The nanobody in this study covered a stretch of a putative bacterial acetyltransferase made mostly of strands and the loops around them. Its framework and CDR2 loop lay along one side of this patch, while the long CDR3 loop ran across the strands toward a helix.

Target sequence: METEVFERYIDLKKPFVATDGERILGYSDLQPDGLIDHFYCHHQFQGQGVGRALMNVIHEKAIEMSLPKLYSYVSITAKPFYHHFGFNIVRENEANVRGVGLKNFLMEKEIG

Starting nanobody: QVQLQESGGGLVQAGGSLRLSCAASGRTDEISIVGWFRKAPGKEREFVAAIILRDDSTYYADSVKGRFAFSRDNAKNTVYLQMNSLKPEDTAVYYCVAVVFEGFSSSGGSGTDYWGQGTQVTVSS

Structure prediction before any mutation:
Amino acid sequence: METEVFERYIDLKKPFVATDGERILGYSDLQPDGLIDHFYCHHQFQGQGVGRALMNVIHEKAIEMSLPKLYSYVSITAKPFYHHFGFNIVRENEANVRGVGLKNFLMEKEIG
Amino acid sequence: QVQLQESGGGLVQAGGSLRLSCAASGRTDEISIVGWFRKAPGKEREFVAAIILRDDSTYYADSVKGRFAFSRDNAKNTVYLQMNSLKPEDTAVYYCVAVVFEGFSSSGGSGTDYWGQGTQVTVSS
Repeated sequence: METEVFERYIDLKKPFVATDGERILGYSDLQPDGLIDHFYCHHQFQGQGVGRALMNVIHEKAIEMSLPKLYSYVSITAKPFYHHFGFNIVRENEANVRGVGLKNFLMEKEIG
Repeated sequence: QVQLQESGGGLVQAGGSLRLSCAASGRTDEISIVGWFRKAPGKEREFVAAIILRDDSTYYADSVKGRFAFSRDNAKNTVYLQMNSLKPEDTAVYYCVAVVFEGFSSSGGSGTDYWGQGTQVTVSS
């Protein structure tokens, strides 16, 4: 059984780093306009609640910031995770990452 | 594949300073986070500090906040941890970790961590 540990940050723009004290398990952020620009957690950690813990912190922050919605450009493999948390696909997108085109999906969730 | 080499550990008197180095080689352009963890005898390994390389955001454990600070030399792919006002309870093996997340601008990417071999820091009273 793994224990999830989060560092709480005062600066609303700072990223969230998830750790259990022994390794870095995940990393995410929330921008002032509701963008989740980064959301990373390895599959083995996500299945054990790291992704849920990060998403819960994001939702708590979104409520504190009175954001009307959240949105993210989500990888193919992460679509089921975002659907689980109430996000819906708005459109398909192609990002250029280091000269390589990668398909992802704009997904959004209404908060308030 | 990322390789890390720590250096800068040693013996120092309480109140003194050390600067740890974490030099990265291999596919260093994919590193997202560099962190430090420490392991003291009889204790679990614990988080010390982390830096997010894209924007230099830093995070410190409460026990080291205000005493430890990151800096970096991008030309050498090296991250430094300046450790000031050292205390005997800072005695530990310090490990550098590099975390690589694939799909830099996409949510939900995979993560892999790479660890150094550790460097001993001993703070005498």

Residues are numbered sequentially along each chain, not by an antibody scheme. All structures here were computed, and every gain, loss or lack of change is likewise an estimate, not a measurement. Each round made swaps in the template, meaning the best design so far. Swapped residues always belong to the binder, and their contact partners to the target.

Round 1 combined R54M and Y59M in CDR2 with G111H in CDR3. Arg54 had hydrogen-bonded to Tyr27 and His38 and formed a salt bridge with Asp29. Tyr59 had rested against Pro15 and Val17, hydrogen-bonding to the Pro15 backbone, while Gly111 grazed His42. The swaps were predicted to weaken binding, and the complex could not be modelled reliably. Methionine cannot replace those polar bonds, which may have contributed.

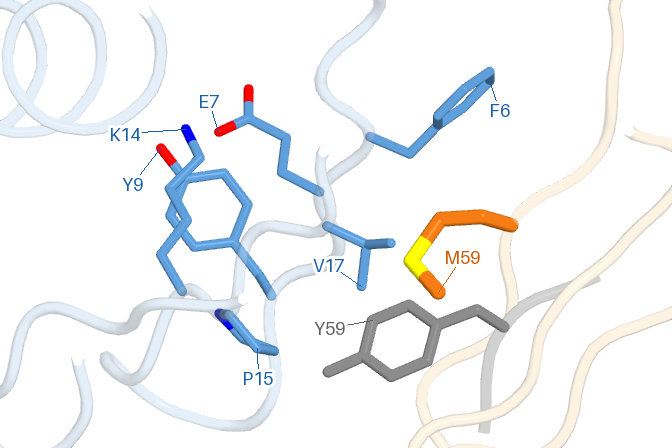
Y59M near target Lys14, Pro15 and Val17, with the old side chain gray, the new one orange and target residues blue. Throughout, dashed lines are the polar contacts of just the one model drawn; some don't hold up in repeat predictions, and the text doesn't count them.

Round 2 made S106L and G109F in CDR3. The Ser106 backbone had hydrogen-bonded to Tyr40, and Gly109 had brushed Phe39, Tyr40 and Cys41. The pair was predicted to be neutral, so the template stayed. Leu106 met Tyr73 and Phe109 met Tyr40, but lost hydrogen bonds, including that of residue 106, may have offset the added packing.

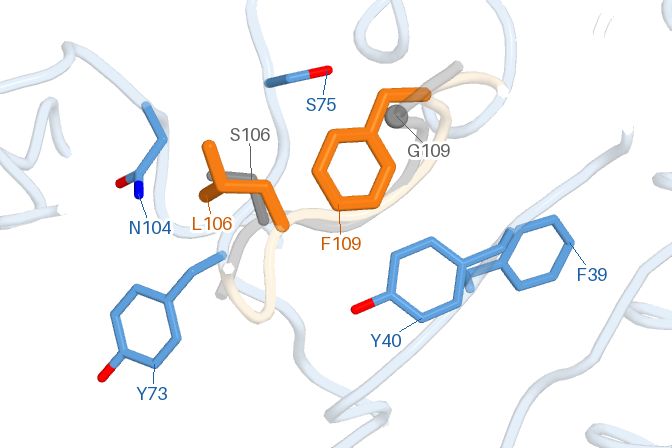
S106L and G109F with target Phe39, Tyr40 and Tyr73.

Round 3 tried I52D and G111A. Ile52, in CDR2, had leaned on Pro15 and Tyr27, and Gly111 had lain at the edge of His42. Predicted binding was much weaker, with no dependable pose. Placing a charge against two rings is a plausible cause, though the alanine was not tested separately.

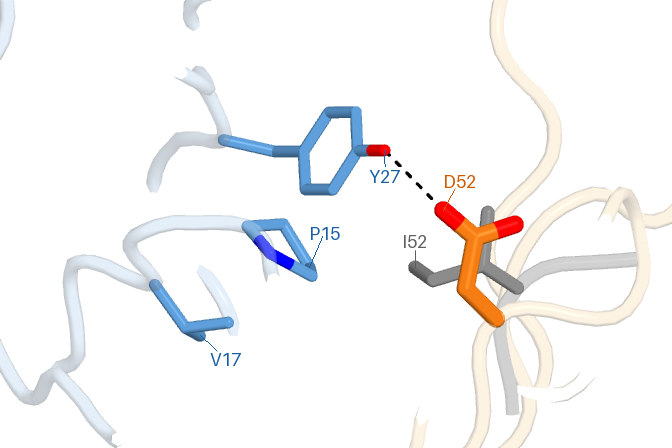
I52D beside target Pro15, Val17 and Tyr27.

Round 4 changed that same contact with Pro15 and Tyr27 through I52V alone. This was predicted to strengthen binding and became the template. Valine kept both partners, while hydrogen bonds shifted elsewhere. A smaller nonpolar side chain may fit more comfortably, but the contacts do not clearly explain the result.

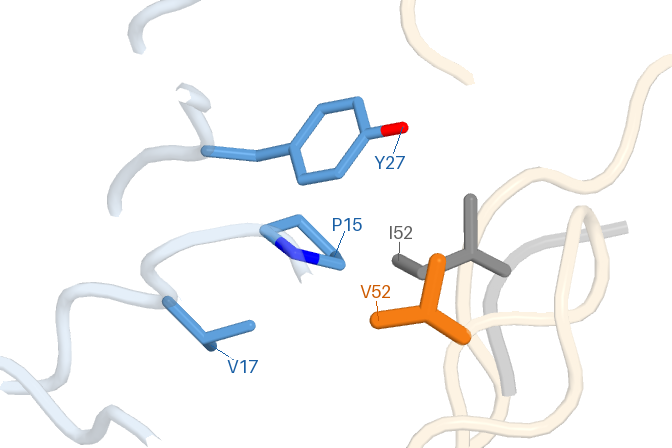
I52V beside target Pro15, Val17 and Tyr27.

Round 5 paired A50I in CDR2 with D113A in CDR3. Ala50 had only just reached Ile24, whereas Asp113 had made a salt bridge with Arg23 and a hydrogen bond with His42. The result was a large predicted loss and no trustworthy pose. Removing the carboxylate, crowding position 50, or both could be responsible.

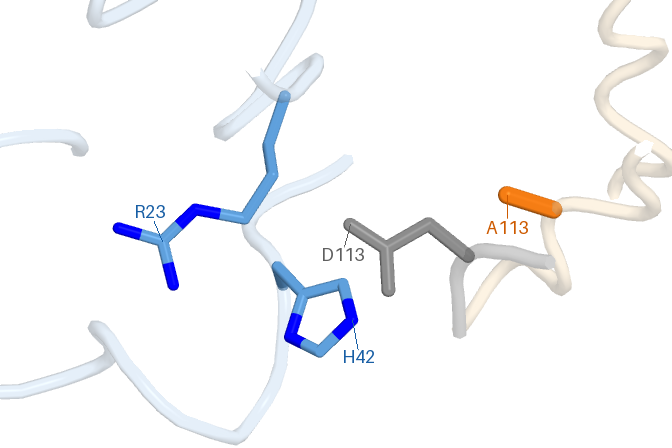
D113A with target Arg23 and His42.

Round 6 tested F101M in CDR3, where the phenyl ring had lain against Gly26, Tyr27 and Tyr40. The swap was predicted to be deleterious. Methionine still reached both tyrosines but lost Gly26, suggesting that a flat, rigid ring fills this aromatic site better than a flexible chain.

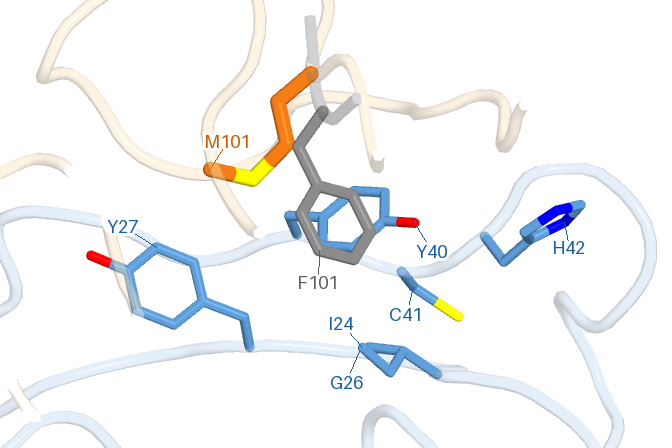
F101M among target Gly26, Tyr27 and Tyr40.

Round 7 introduced S105G and T112I in CDR3. Ser105 had hydrogen-bonded to the Tyr73 backbone, and Thr112 had skimmed His43. Predicted binding was stronger, and both swaps were carried forward. The Gly105 backbone now bonded to Asn104, Ile112 settled against His43, and binder Ser107 gained a backbone bond with Tyr73. A more pliable loop or better cover of the histidine could each have helped.

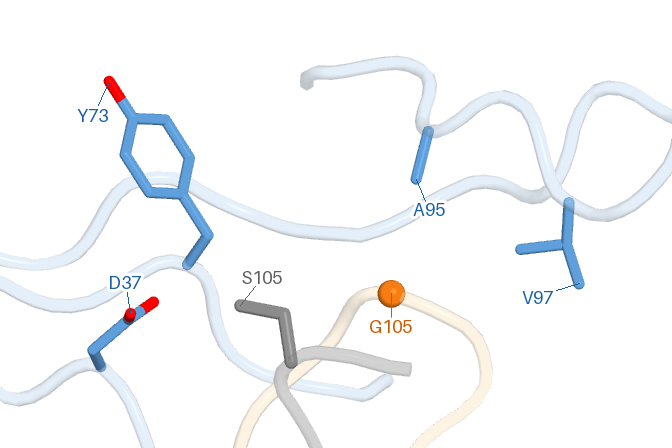
S105G near target Asp37, Tyr73 and Val97.

Round 8 made the single swap G111L. In the template, this glycine formed backbone hydrogen bonds with Cys41 and His43. Leucine was predicted to be beneficial and was kept. It preserved those bonds and added side-chain contact with Gly26, Tyr40, Cys41 and His42. It probably filled space that glycine had left empty, without disturbing the main chain.

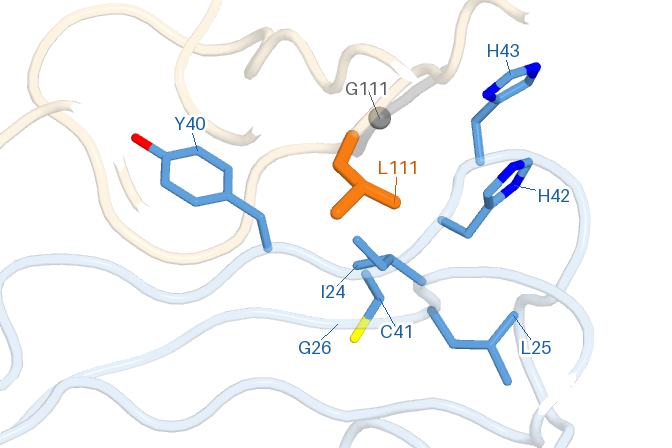
G111L with target Gly26, Tyr40, Cys41, His42 and His43.

Round 9 brought together S32D, S57W and S106G, one in each CDR. Ser32 had no lasting contact, Ser57 had touched Lys14 and Pro15, and Ser106 had sat against Ser75 and bonded to Asn104. The set gave a predicted gain and became the template. Trp57 spread over Asp11, Lys14 and Pro15, while Asp32 stayed clear of the target and Gly106 made only faint contact. The broad indole ring is an appealing explanation, but its effect was not isolated.

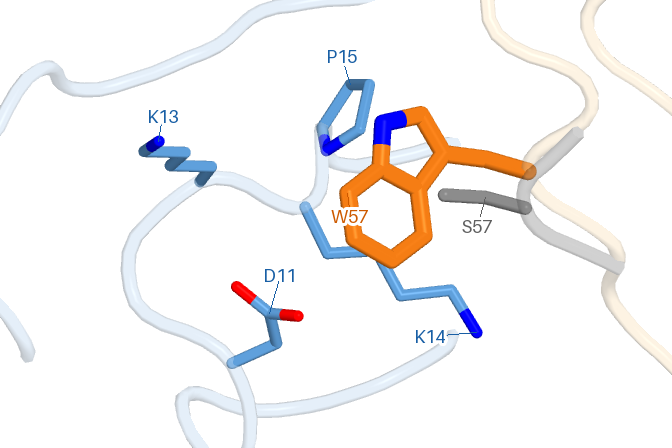
S57W beside target Asp11, Lys13, Lys14 and Pro15.

Round 10 combined Y59G with V97I and S107Y in CDR3. Tyr59 had contacted Glu7, Lys14 and Val17 and bonded to the Pro15 backbone, and Val97 had grazed Ile24. Ser107 had hydrogen-bonded to Ser72 and Tyr82, and through its backbone to Tyr73 and Ser75. The swaps were predicted to weaken binding greatly. Gly59 lost its hold, and Ile97 pressed against Ile24. Tyr107 lay among Phe39, Cys41, Ala78, Phe81 and Tyr82 but kept a hydrogen bond only to Ser75. The new packing apparently could not repay the losses at 59 and 107.

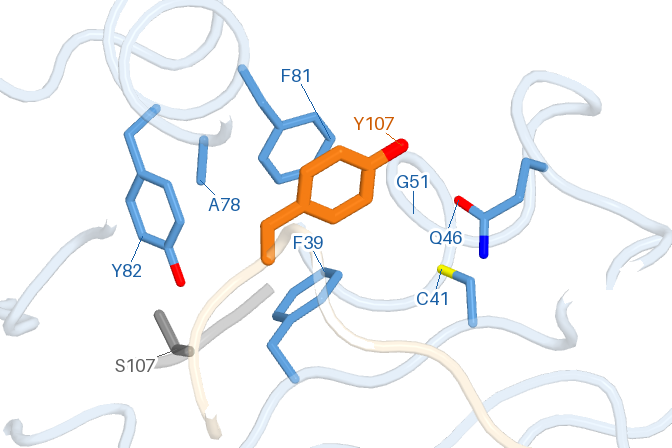
S107Y among target Phe39, Cys41, Ala78, Phe81 and Tyr82, with the old binder laid onto the new pose.

Round 11 made L111G, removing the side chain that lay against Gly26, Tyr40 and His42. Predicted binding was far weaker. Glycine retained the backbone bonds with Cys41 and His43, so the leucine's value most likely came from its packing. This agreed with round 8, where the opposite swap was made in an earlier template.

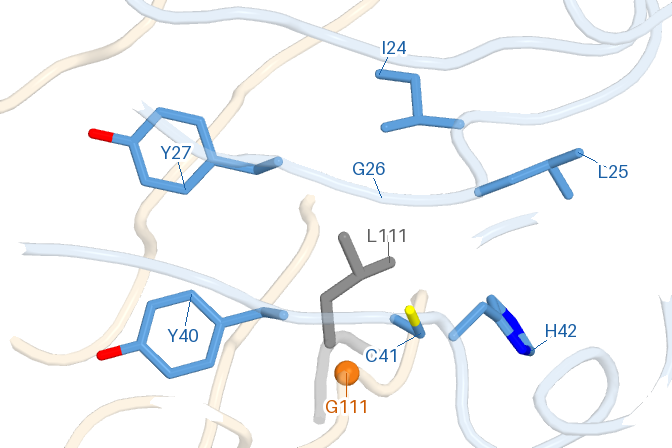
L111G with target Gly26, Tyr40, Cys41 and His42.

Round 12 tried D55G in CDR2 together with I112Y. Asp55 had no stable partner, and Ile112 had rested on His43. The pair was predicted to be beneficial, and both swaps entered the template. Gly55 remained away from the target, and Tyr112 still met His43. Ring-to-ring contact or a more relaxed CDR2 might account for this, but no new partner appeared to explain it.

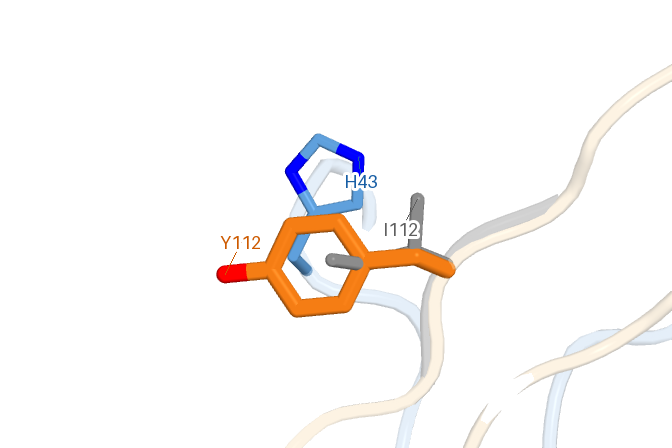
I112Y next to target His43.

Round 13 paired Y59E with G109Y. Tyr59 had touched Lys14 and Val17 and bonded to the Pro15 backbone, while Gly109 now formed backbone bonds with Phe39 and Cys41. The outcome was a predicted loss. Glu59 found no steady partner, despite the nearby lysine. Tyr109 reached Tyr40 and Ser75 but gave up the Phe39 bond, so either swap could have been costly.

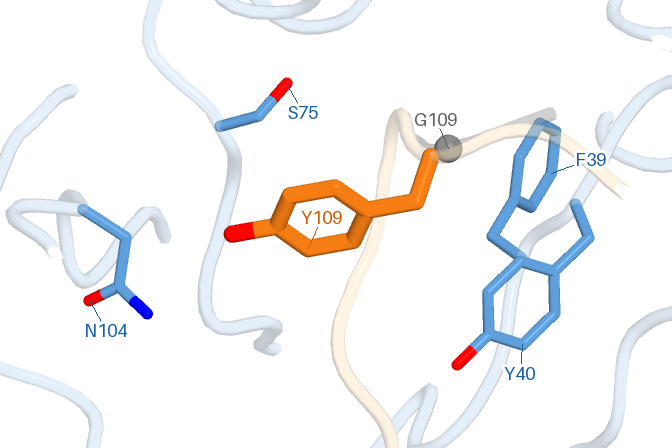
G109Y near target Phe39, Tyr40 and Ser75.

Round 14 made G109K and Y112V, at the glycine bonded to Phe39 and Cys41 and the tyrosine lying on His43. Predicted binding was weaker. Lys109 kept both backbone bonds and added contact with Tyr40, and Val112 still touched His43. The contacts offer little explanation, although valine presumably covered less of the histidine.

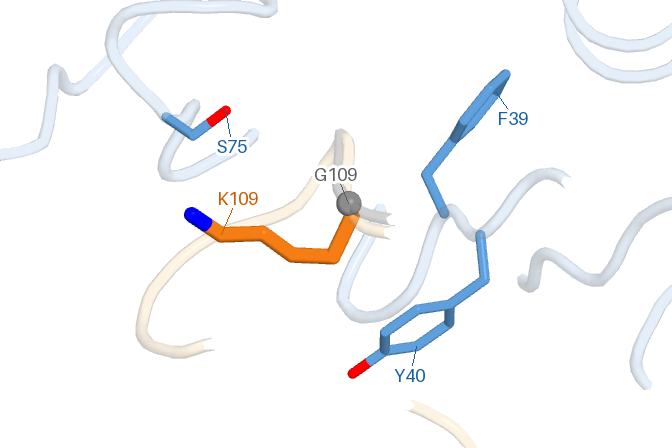
G109K near target Phe39, Tyr40 and Ser75.

Round 15 combined T58H in CDR2 with F101V and D113L. The Thr58 backbone had bonded to Lys14, Phe101 had contacted Tyr27 and Tyr40, and Asp113 had paired with Arg23 and His42. Together they were predicted to be deleterious. His58 kept the backbone bond, but Val101 no longer reached Tyr27, and Leu113 touched its two partners without bonding to them. Both the missing ring and the missing charge probably mattered.

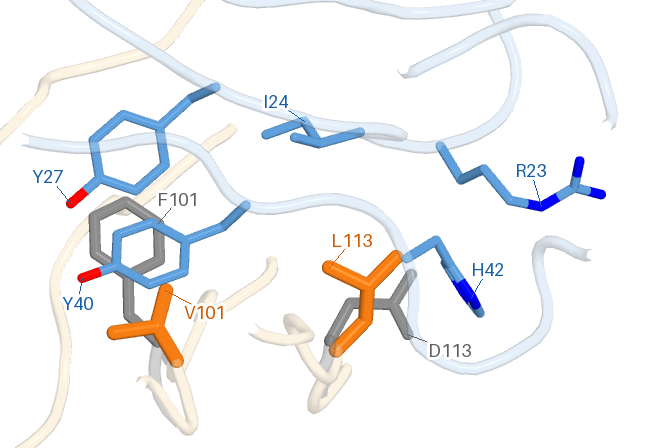
D113L and F101V with target Arg23, Tyr27, Tyr40 and His42.

Round 16 tested G109R and D113M, again changing the glycine bonded to Phe39 and Cys41 and the aspartate paired with Arg23 and His42. A large predicted loss followed. Arg109 preserved the backbone bonds and touched Tyr40, much as lysine had. Met113 lay against Arg23, Ile24 and His42 with no salt bridge, and binder Trp115 lost contact with Arg23. The weakened grip on that arginine is a likely contributor.

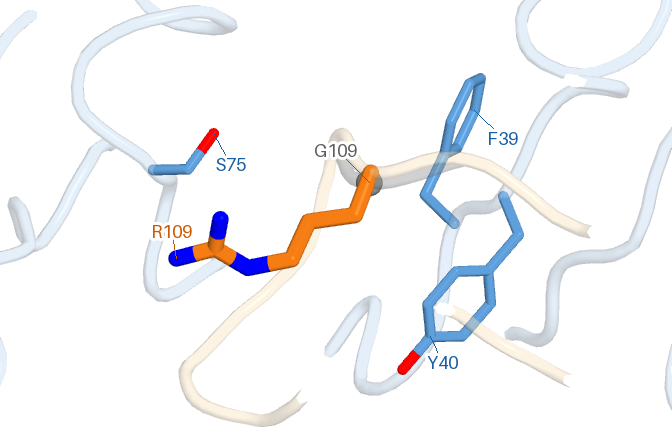
G109R near target Phe39, Tyr40 and Ser75.

Round 17 made G105R, S107D and D113Y. Gly105 had lightly touched Val97, Leu102 and Asn104. Ser107 had bonded to Ser72, Tyr73, Ser75 and Tyr82, and Asp113 to Arg23 and His42. The swaps were predicted to weaken binding. Arg105 gained a salt bridge with Asp37, and Tyr113 bonded to the Ile24 backbone, but Asp107 held only Ser75. The new bonds seemingly did not make up for the original polar contacts at 107 and 113.

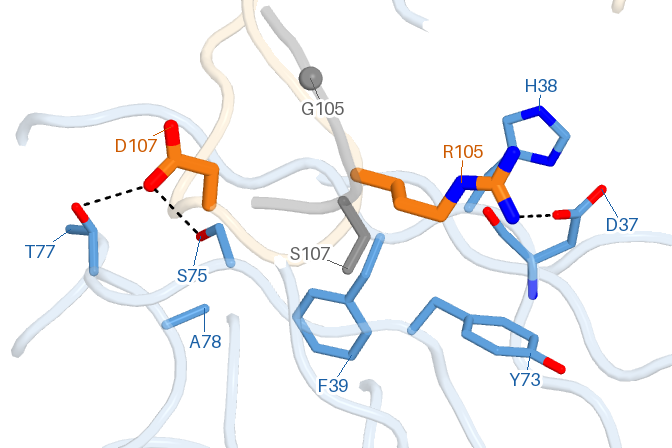
S107D and G105R near target Asp37, Tyr73 and Ser75, with the old binder laid onto the new pose.

The best design overall was the template from round 12, which carried S32D, I52V, D55G, S57W, S105G, S106G, G111L and T112Y relative to the start. Its predicted binding was far stronger than that of the starting nanobody, and its interface was modelled with confidence.

Final nanobody: QVQLQESGGGLVQAGGSLRLSCAASGRTDEIDIVGWFRKAPGKEREFVAAIVLRGDWTYYADSVKGRFAFSRDNAKNTVYLQMNSLKPEDTAVYYCVAVVFEGFGGSGGSLYDYWGQGTQVTVSS

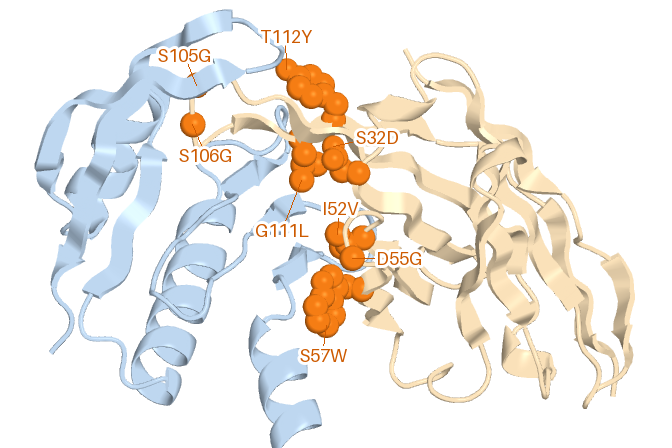
The whole final complex, with the target pale blue, the binder pale orange and side chains that differ from the start as orange spheres.

For this target, the predictions favor a CDR3 that hydrogen-bonds through its backbone to the target's Phe39, Cys41 and His43, with nonpolar side chains filling the space alongside. Single swaps supported leucine at binder position 111, phenylalanine at 101 against the target's two tyrosines, and a compact valine at 52. The evidence for a broad ring at 57 over target Lys14 and Pro15, and another at 112 over target His43, came only from combined swaps.

The predictions also favor keeping the binder's Ser107 for its hydrogen-bond network, Asp113 for target Arg23 and His42, and Tyr59 for target Pro15 and Val17. Every design that replaced one of these had weaker predicted binding, though always with other swaps present. Larger side chains at 109 brought no predicted gain in the combinations tried. The changes to avoid appear to be a charge at 52, loss of bulk at 101 or 111, and trading well-placed polar bonds for extra packing.